User: The target is the carrier domain of the non-reducing polyketide synthase PKS1 from Zymoseptoria tritici.

Target sequence: KPAGSMVDKVLTILSKETEVDVAELVDDAHFENLGVDSLLSLTISAIFREDLSMEISPSLFTDYPTVGEMKKYFSQFN

Starting minibinder: SNESPSEEESLMRRKKKALMEMIEVLHQARKARLAGAGNAAMDDAIAKMRAIGKKEDVPDSWTQNWIDDVREAFAKQ

Here is the predicted structure of the unmutated complex.
């Protein structure tokens, strides 16, 4: 039903919450270098749970510390 | 959950509204912490999160889980 992929939604949310242009969310980018601290990661995870209707592990950003790894994770839920 | 589909939809809507309000409170607390306000910013944010949870009629346990996570996140910074 959704026209966009799950990954597209994830990147849009990441761009908005980090204030980093989507074009700079390259696969090798580490979230800690994009300004994602403990509080921001908690906030983004909560938005993912609500907007994507998913259970999101509290260790999401630890388990998938780069944009590329996170994209791979979410691509399986398309 | 033992709730009906209509009650489930109502709860999810209230949680989403509460979440968006709490996120704004947390953004302001994060800015205040970065500007040097210390633990007062965290205490103020938590008080506002409790008030939001009550206002939007979401379970106290849901709000408390959020508060616990916020305390931990502030301690790491």
């Amino acid at each position: 039903k959704p026209a966009g992929s799950m990954v597209d939604k994830v990147l849009t949310i990441l761009s908005k919450e980090t204030e980093v242009d989507v074009a700079e969310l390259v696969d090798d980018a580490h979230f800690e270098n994009l300004g994602v601290d403990s509080l921001l990661s908690l906030t983004i995870s909560a938005i993912f749970r609500e907007d994507l209707s998913m259970e999101i592990s509290p260790s999401l950003f630890t388990d998938y510390p780069t944009v590329g790894e996170m994209k791979k994770y979410f691509s399986q839920f398309n | 959950s033992n709730e009906s589909p209509s009650e489930e939809e109502s709860l999810m809507r209230r949680k989403k509204k509460a979440l968006m309000e709490m996120i704004e409170v947390l953004h302001q607390a994060r800015k205040a912490r970065l500007a040097g306000a210390g633990n007062a910013a965290m205490d103020d944010a938590i008080a506002k999160m409790r008030a939001i949870g009550k206002k939007e009629d979401v379970p106290d346990s849901w709000t408390q889980n959020w508060i616990d996570d916020v305390r931990e996140a502030f301690a790491k910074q």

Reply: Every structure and outcome here is predicted, and none comes from measurement.

User: What does Ile23Trp do in the binder's first helix?

Reply: Ile23 rests against target Thr43 and Ile47. The variant is predicted to bind worse than the start. It has no reliable placement on the target, perhaps because the indole is too bulky to fit against that helix.

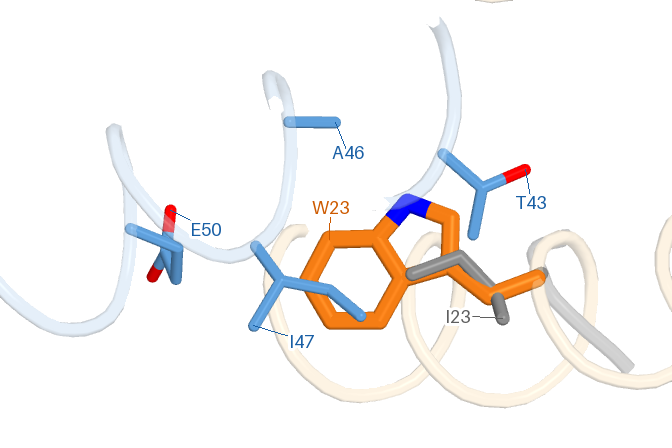
Ile23Trp, with the old side chain gray, the new one orange, and target Thr43, Ala46, Ile47 and Glu50 blue. These views use one predicted model apiece and draw its polar contacts as dashes; the text follows the consensus of the predictions, so the two can differ.

User: And Asp69Val, in the third helix?

Reply: Asp69 lies against target Leu42. This replacement is expected to hurt badly. The modelled complex is uncertain, so no contacts explain the loss.

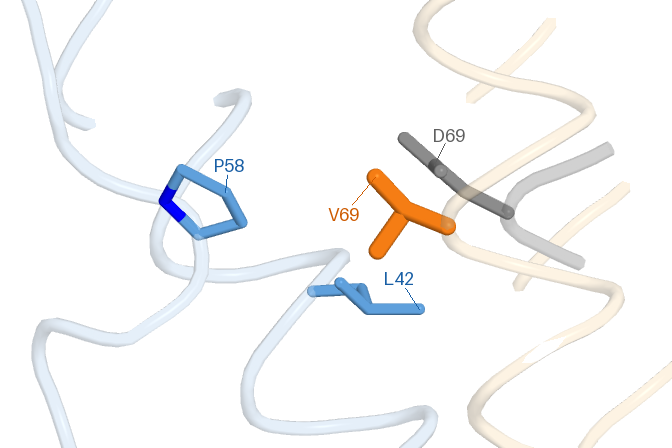
Asp69Val beside target Leu42 and Pro58.

User: What about Asp69Glu?

Reply: Starting from the same contact with target Leu42, the variant scores about level with the start. Glutamate keeps that contact and the charge, which may be why little changes. A salt bridge also appears between binder Lys31 and target Glu19, without evident benefit.

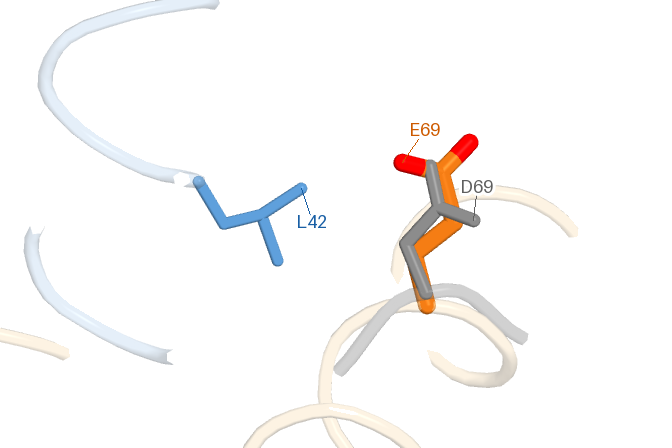
Asp69Glu beside target Leu42.

User: How does Gln77Met fare?

Reply: Gln77, in the binder's terminal loop, touches target Asp37. The variant is predicted to bind far better and becomes the running best. Methionine keeps that contact and also reaches target Leu39, whose nonpolar surface probably suits it better than an amide.

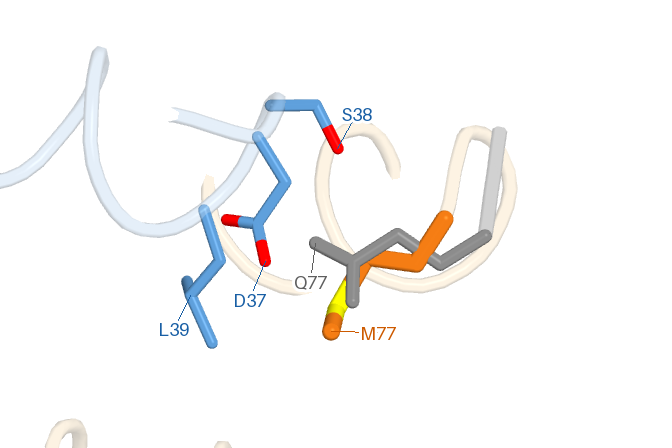
Gln77Met with target Asp37, Ser38 and Leu39.

User: What happens with Ala73Val + Met77Gln?

Reply: Ala73, in the third helix, nestles against target Ser38 and Leu39, with a backbone hydrogen bond to Ser38; Met77 covers target Asp37 and Leu39. The pair scores far below the running best. Val73 meets target Ser38 and Leu42 without the hydrogen bond, Gln77 only grazes Ser38, and binder Lys76 loses that serine. Giving up methionine could explain much of the loss, so valine's share is unclear.

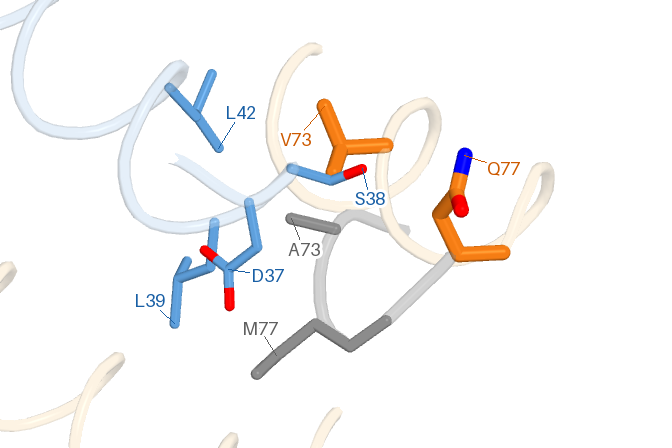
Ala73Val + Met77Gln with target Asp37, Ser38, Leu39 and Leu42.

User: And Lys76Met?

Reply: Lys76, ending the third helix, leans on target Ser38. Predicted binding is essentially unchanged, and lysine stays. Methionine makes the same contact, suggesting that the charge is dispensable.

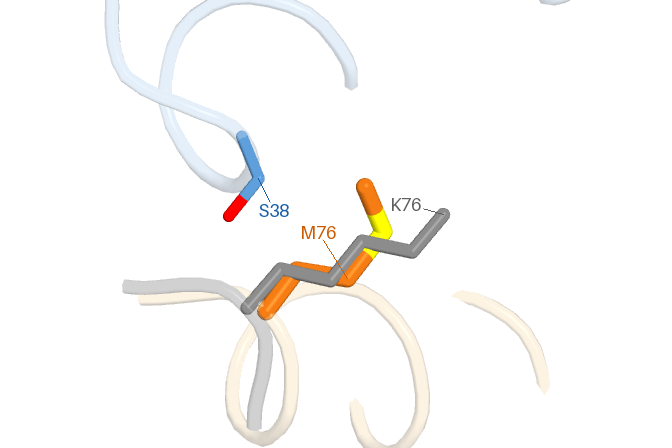
Lys76Met beside target Ser38.

User: What does Arg30Ser do?

Reply: From the first helix, Arg30 forms a salt bridge with target Asp37, hydrogen bonds to the backbone of target Gly35, and lies along target Asp37, Leu39 and Leu40. The replacement is predicted to impair binding severely. Serine only brushes Asp37 and Leu39, apparently too short to sustain that network. At target Glu50, binder Lys16 gains a contact and binder Leu19 loses one.

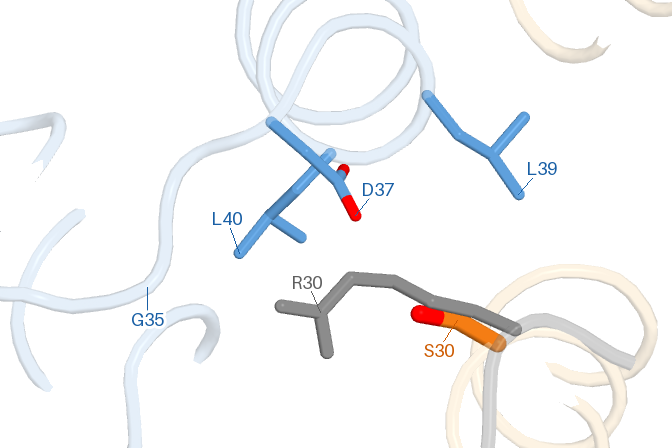
Arg30Ser with target Gly35, Asp37, Leu39 and Leu40.

User: How about Leu26Phe?

Reply: Leu26, in the first helix, touches target Thr43. The variant is predicted to bind far worse. No dependable complex emerges; the rigid ring may crowd the target helix.

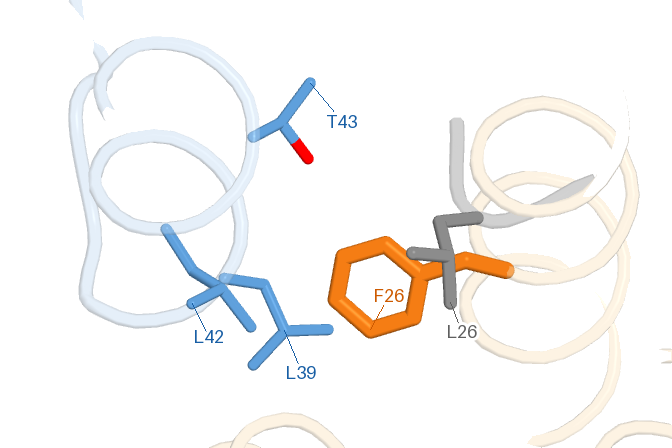
Leu26Phe with target Leu39, Leu42 and Thr43.

User: And Asp69Gly?

Reply: Asp69 still sits against target Leu42. This variant scores below the running best. Glycine hardly reaches that leucine, and binder Leu19 loses target Ala46. Less packing and a more flexible helix are plausible causes.

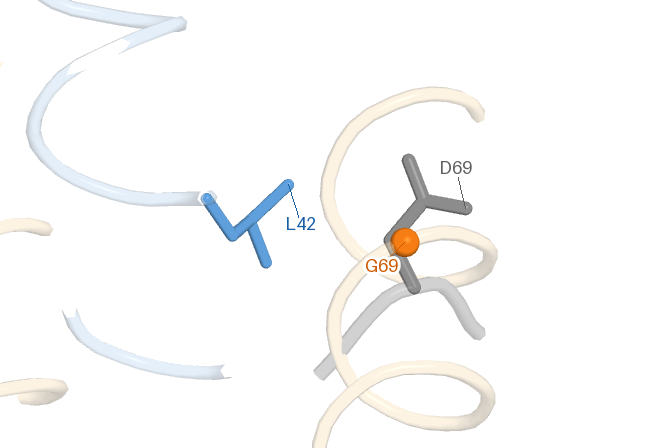
Asp69Gly beside target Leu42.

User: What about Met20Ala?

Reply: Met20, in the first helix, only skims target Ile47. The replacement is expected to make little difference and is not kept. Alanine has no consistent target contact, but there was probably little to lose.

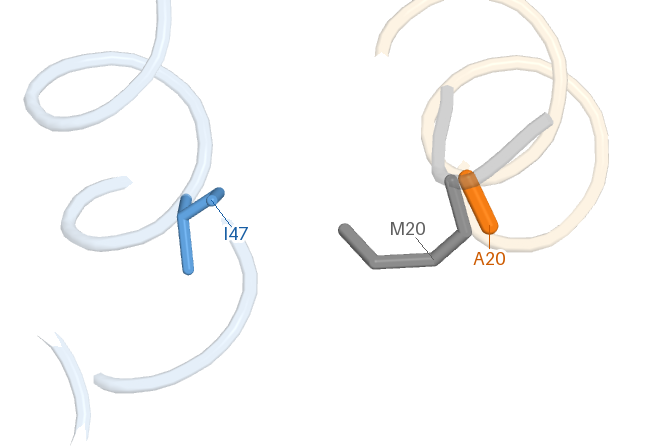
Met20Ala near target Ile47.

User: How does Leu19Arg fare?

Reply: Leu19, in the same helix, contacts target Ala46 and Glu50. Arginine is predicted to impair binding. It keeps touching Glu50 and forms a salt bridge there, but leaves Ala46. Binder Lys16 also loses its bridge to target Asp51, and binder Trp66 loses target Leu42. The new charge pair seems not to repay these losses.

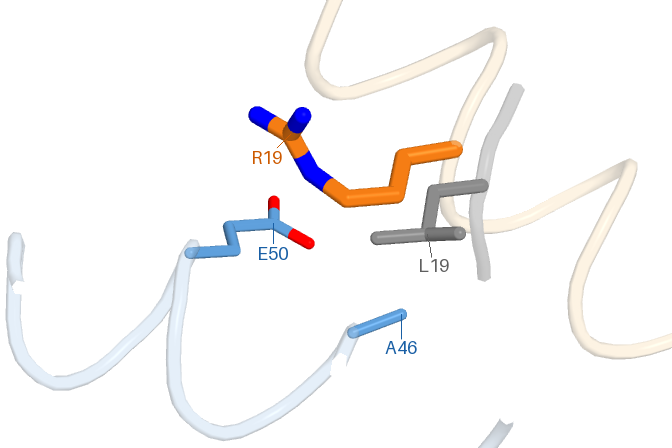
Leu19Arg with target Ala46 and Glu50.

User: What happens with His27Arg + Asp69Phe?

Reply: His27, in the first helix, hydrogen bonds to target Glu17, while Asp69 touches target Leu42. Together the replacements are predicted to improve binding, and both join Met77 in the running best. Arg27 forms a salt bridge with Glu17, though it approaches the positive target Lys16. Phe69 spans target Leu42 and Pro58.

Other binder contacts rearrange: Lys16 switches its bridge from target Asp51 to Glu50, Ile23 trades target Thr43 for Ala46, Leu26 gains target Leu42, and Leu19 loses target Ala46. Charge pairing and wider nonpolar coverage could both contribute, but this variant cannot separate them.

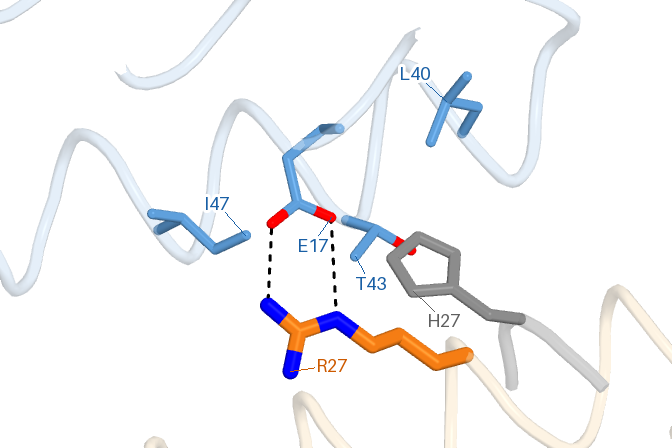
His27Arg with target Glu17, Leu40, Thr43 and Ile47.

User: And Arg27Lys?

Reply: Arg27 pairs with target Glu17, close to target Lys16. The variant scores on a par with the running best, so arginine stays. Lysine keeps the bridge and touches target Thr43, while binder Leu19 regains target Ala46. Either positive side chain appears to serve.

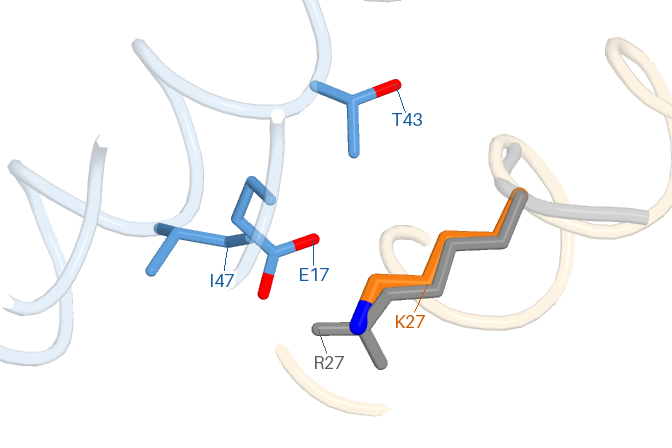
Arg27Lys with target Glu17, Thr43 and Ile47.

User: What does Phe69Val do?

Reply: Phe69 covers target Leu42 and Pro58. Predicted binding holds about steady, and phenylalanine is retained. Valine keeps only Leu42. The recently gained contacts of binder Lys16, Ile23 and Leu26 disappear, while Met77 adds a backbone hydrogen bond to target Ser38. The ring therefore seems unnecessary. Since valine is expected to hurt badly in the starting design, its effect probably depends on the surrounding sequence.

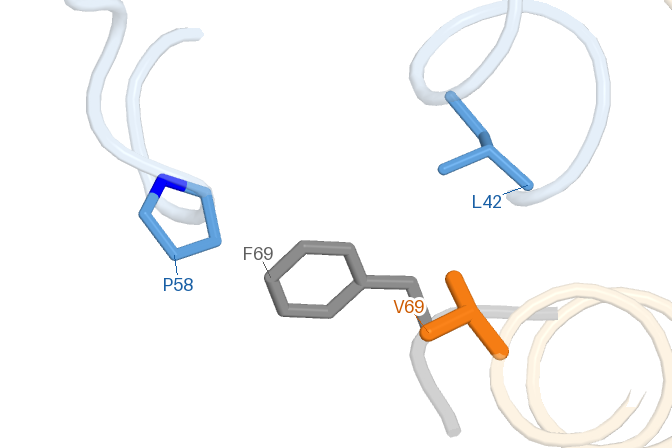
Phe69Val with target Leu42 and Pro58.

User: What about Ile23His + Arg30Leu?

Reply: Ile23 now contacts target Ala46 and Ile47, and Arg30 holds target Gly35, Asp37, Leu39 and Leu40. The variant scores far below the running best and cannot be placed with confidence. Histidine brings polarity to a nonpolar patch, and leucine cannot make arginine's polar bonds; either or both could be responsible.

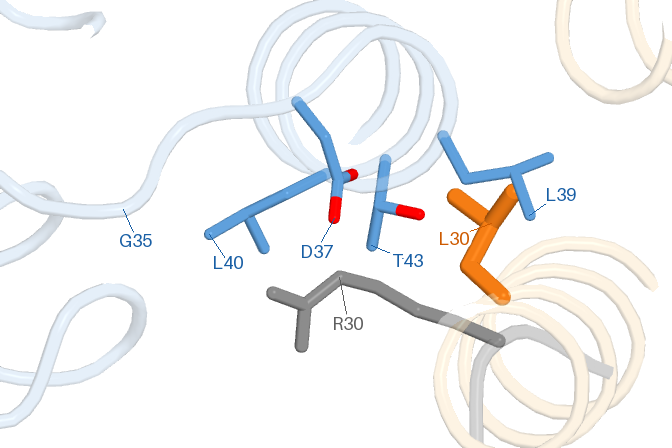
Arg30Leu with target Gly35, Asp37, Leu39, Leu40 and Thr43, the variant overlaid on the earlier design's pose.

User: How about Leu19Ala?

Reply: Leu19 now touches only target Glu50. The replacement is expected to help, and this variant becomes the running best. Alanine keeps that contact, while binder Trp66 loses target Leu42 and Arg49. The contacts do not explain the gain, though a small, helix-favoring residue may fit more easily than leucine or arginine.

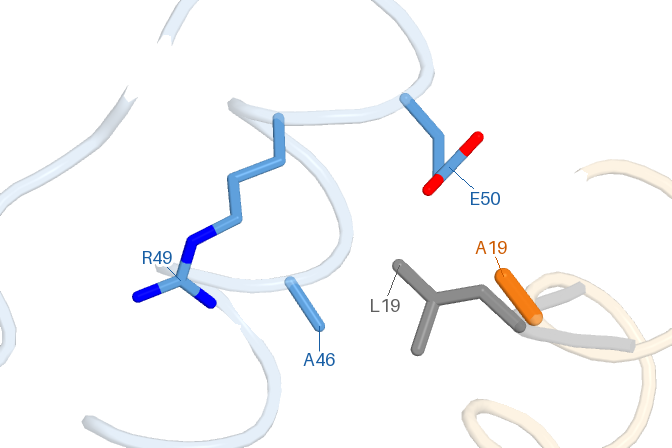
Leu19Ala with target Ala46, Arg49 and Glu50.

User: And Lys76Ala?

Reply: Lys76 still rests on target Ser38. The variant is predicted to bind far worse. Alanine leaves that serine and just grazes target Pro58. Binder Asn65 gains a hydrogen bond to target Arg49, and Phe69 reaches target Ser45 and Ile56, but binder Lys16 and Met20 each lose a contact with target Glu50. As methionine is tolerated here, length probably matters more than charge.

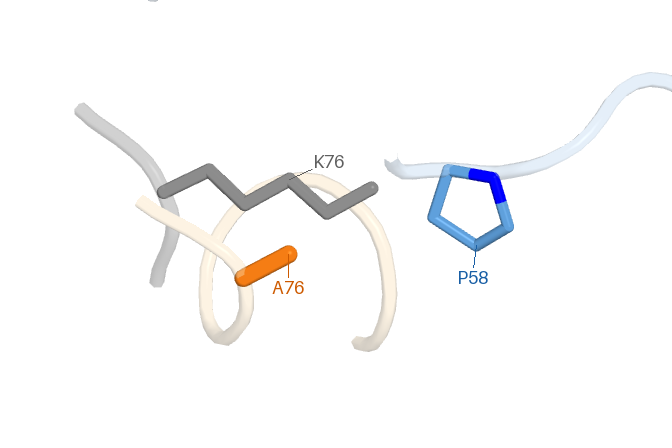
Lys76Ala near target Pro58, with the old binder overlaid on the new pose.

User: What does Arg30Ala do?

Reply: Arg30 retains its network around target Gly35 and Asp37. Alanine is expected to hurt greatly. It makes only glancing contact with target Leu39 and Leu42, and the binder shifts: its Lys31 meets target Leu39, its Asn65 and Trp66 meet target Arg49, and its Lys16 and Met20 lose their interactions with target Glu50. As with serine, the likely cause is the loss of an anchor.

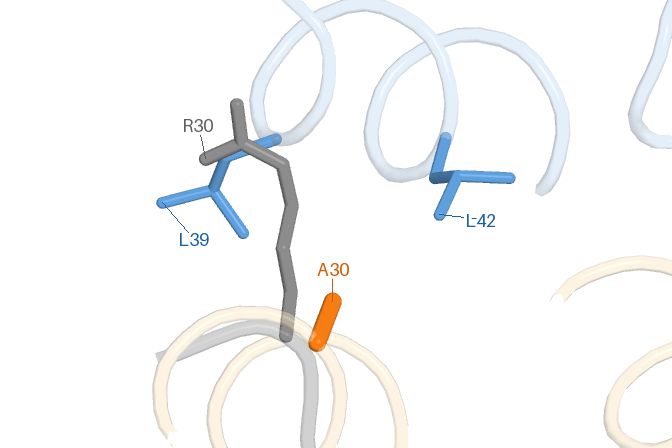
Arg30Ala near target Leu39 and Leu42, with the old binder overlaid on the new pose.

User: Which design comes out best overall?

Reply: The one carrying Leu19Ala + His27Arg + Asp69Phe + Gln77Met. It is predicted to bind far better than the start, with a confidently modelled interface.

Its sequence: SNESPSEEESLMRRKKKAAMEMIEVLRQARKARLAGAGNAAMDDAIAKMRAIGKKEDVPDSWTQNWIDFVREAFAKM

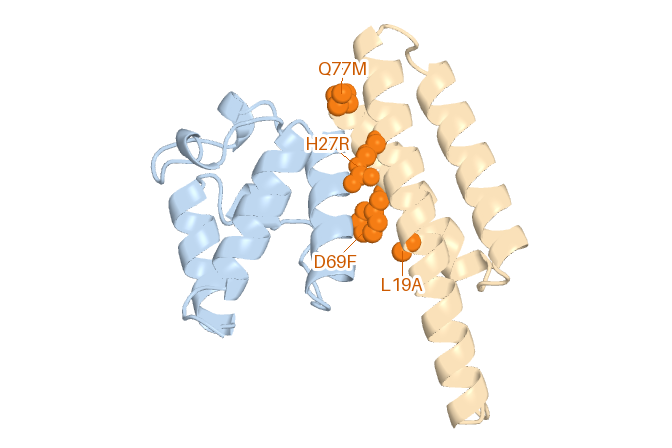
The final complex, with the target pale blue, the binder pale orange, and side chains that differ from the start as orange spheres.

User: What does this target want from a binder?

Reply: The predictions favor a close hold on the target's stretch from Gly35 to Leu40. Binder Arg30 supplies reach, positive charge and a hydrogen bond there. Binder Met77, Ala73 and Phe74 surround target Leu39 with nonpolar surface, while a long side chain at binder position 76, lysine or methionine, reaches target Ser38.

Along the target helix from Leu42 to Glu50, they favor aliphatic Ile23 and Leu26 on the binder, with a small alanine at 19. Arginine or lysine at binder position 27 pairs with target Glu17. With Arg27 and Met77 present, phenylalanine or valine at 69 serves against target Leu42.

The predictions argue against shortening binder residues 30 or 76, large aromatics at 23 or 26, arginine at 19, and glycine at 69. An extra salt bridge alone does not assure better predicted binding, particularly when existing contacts are lost.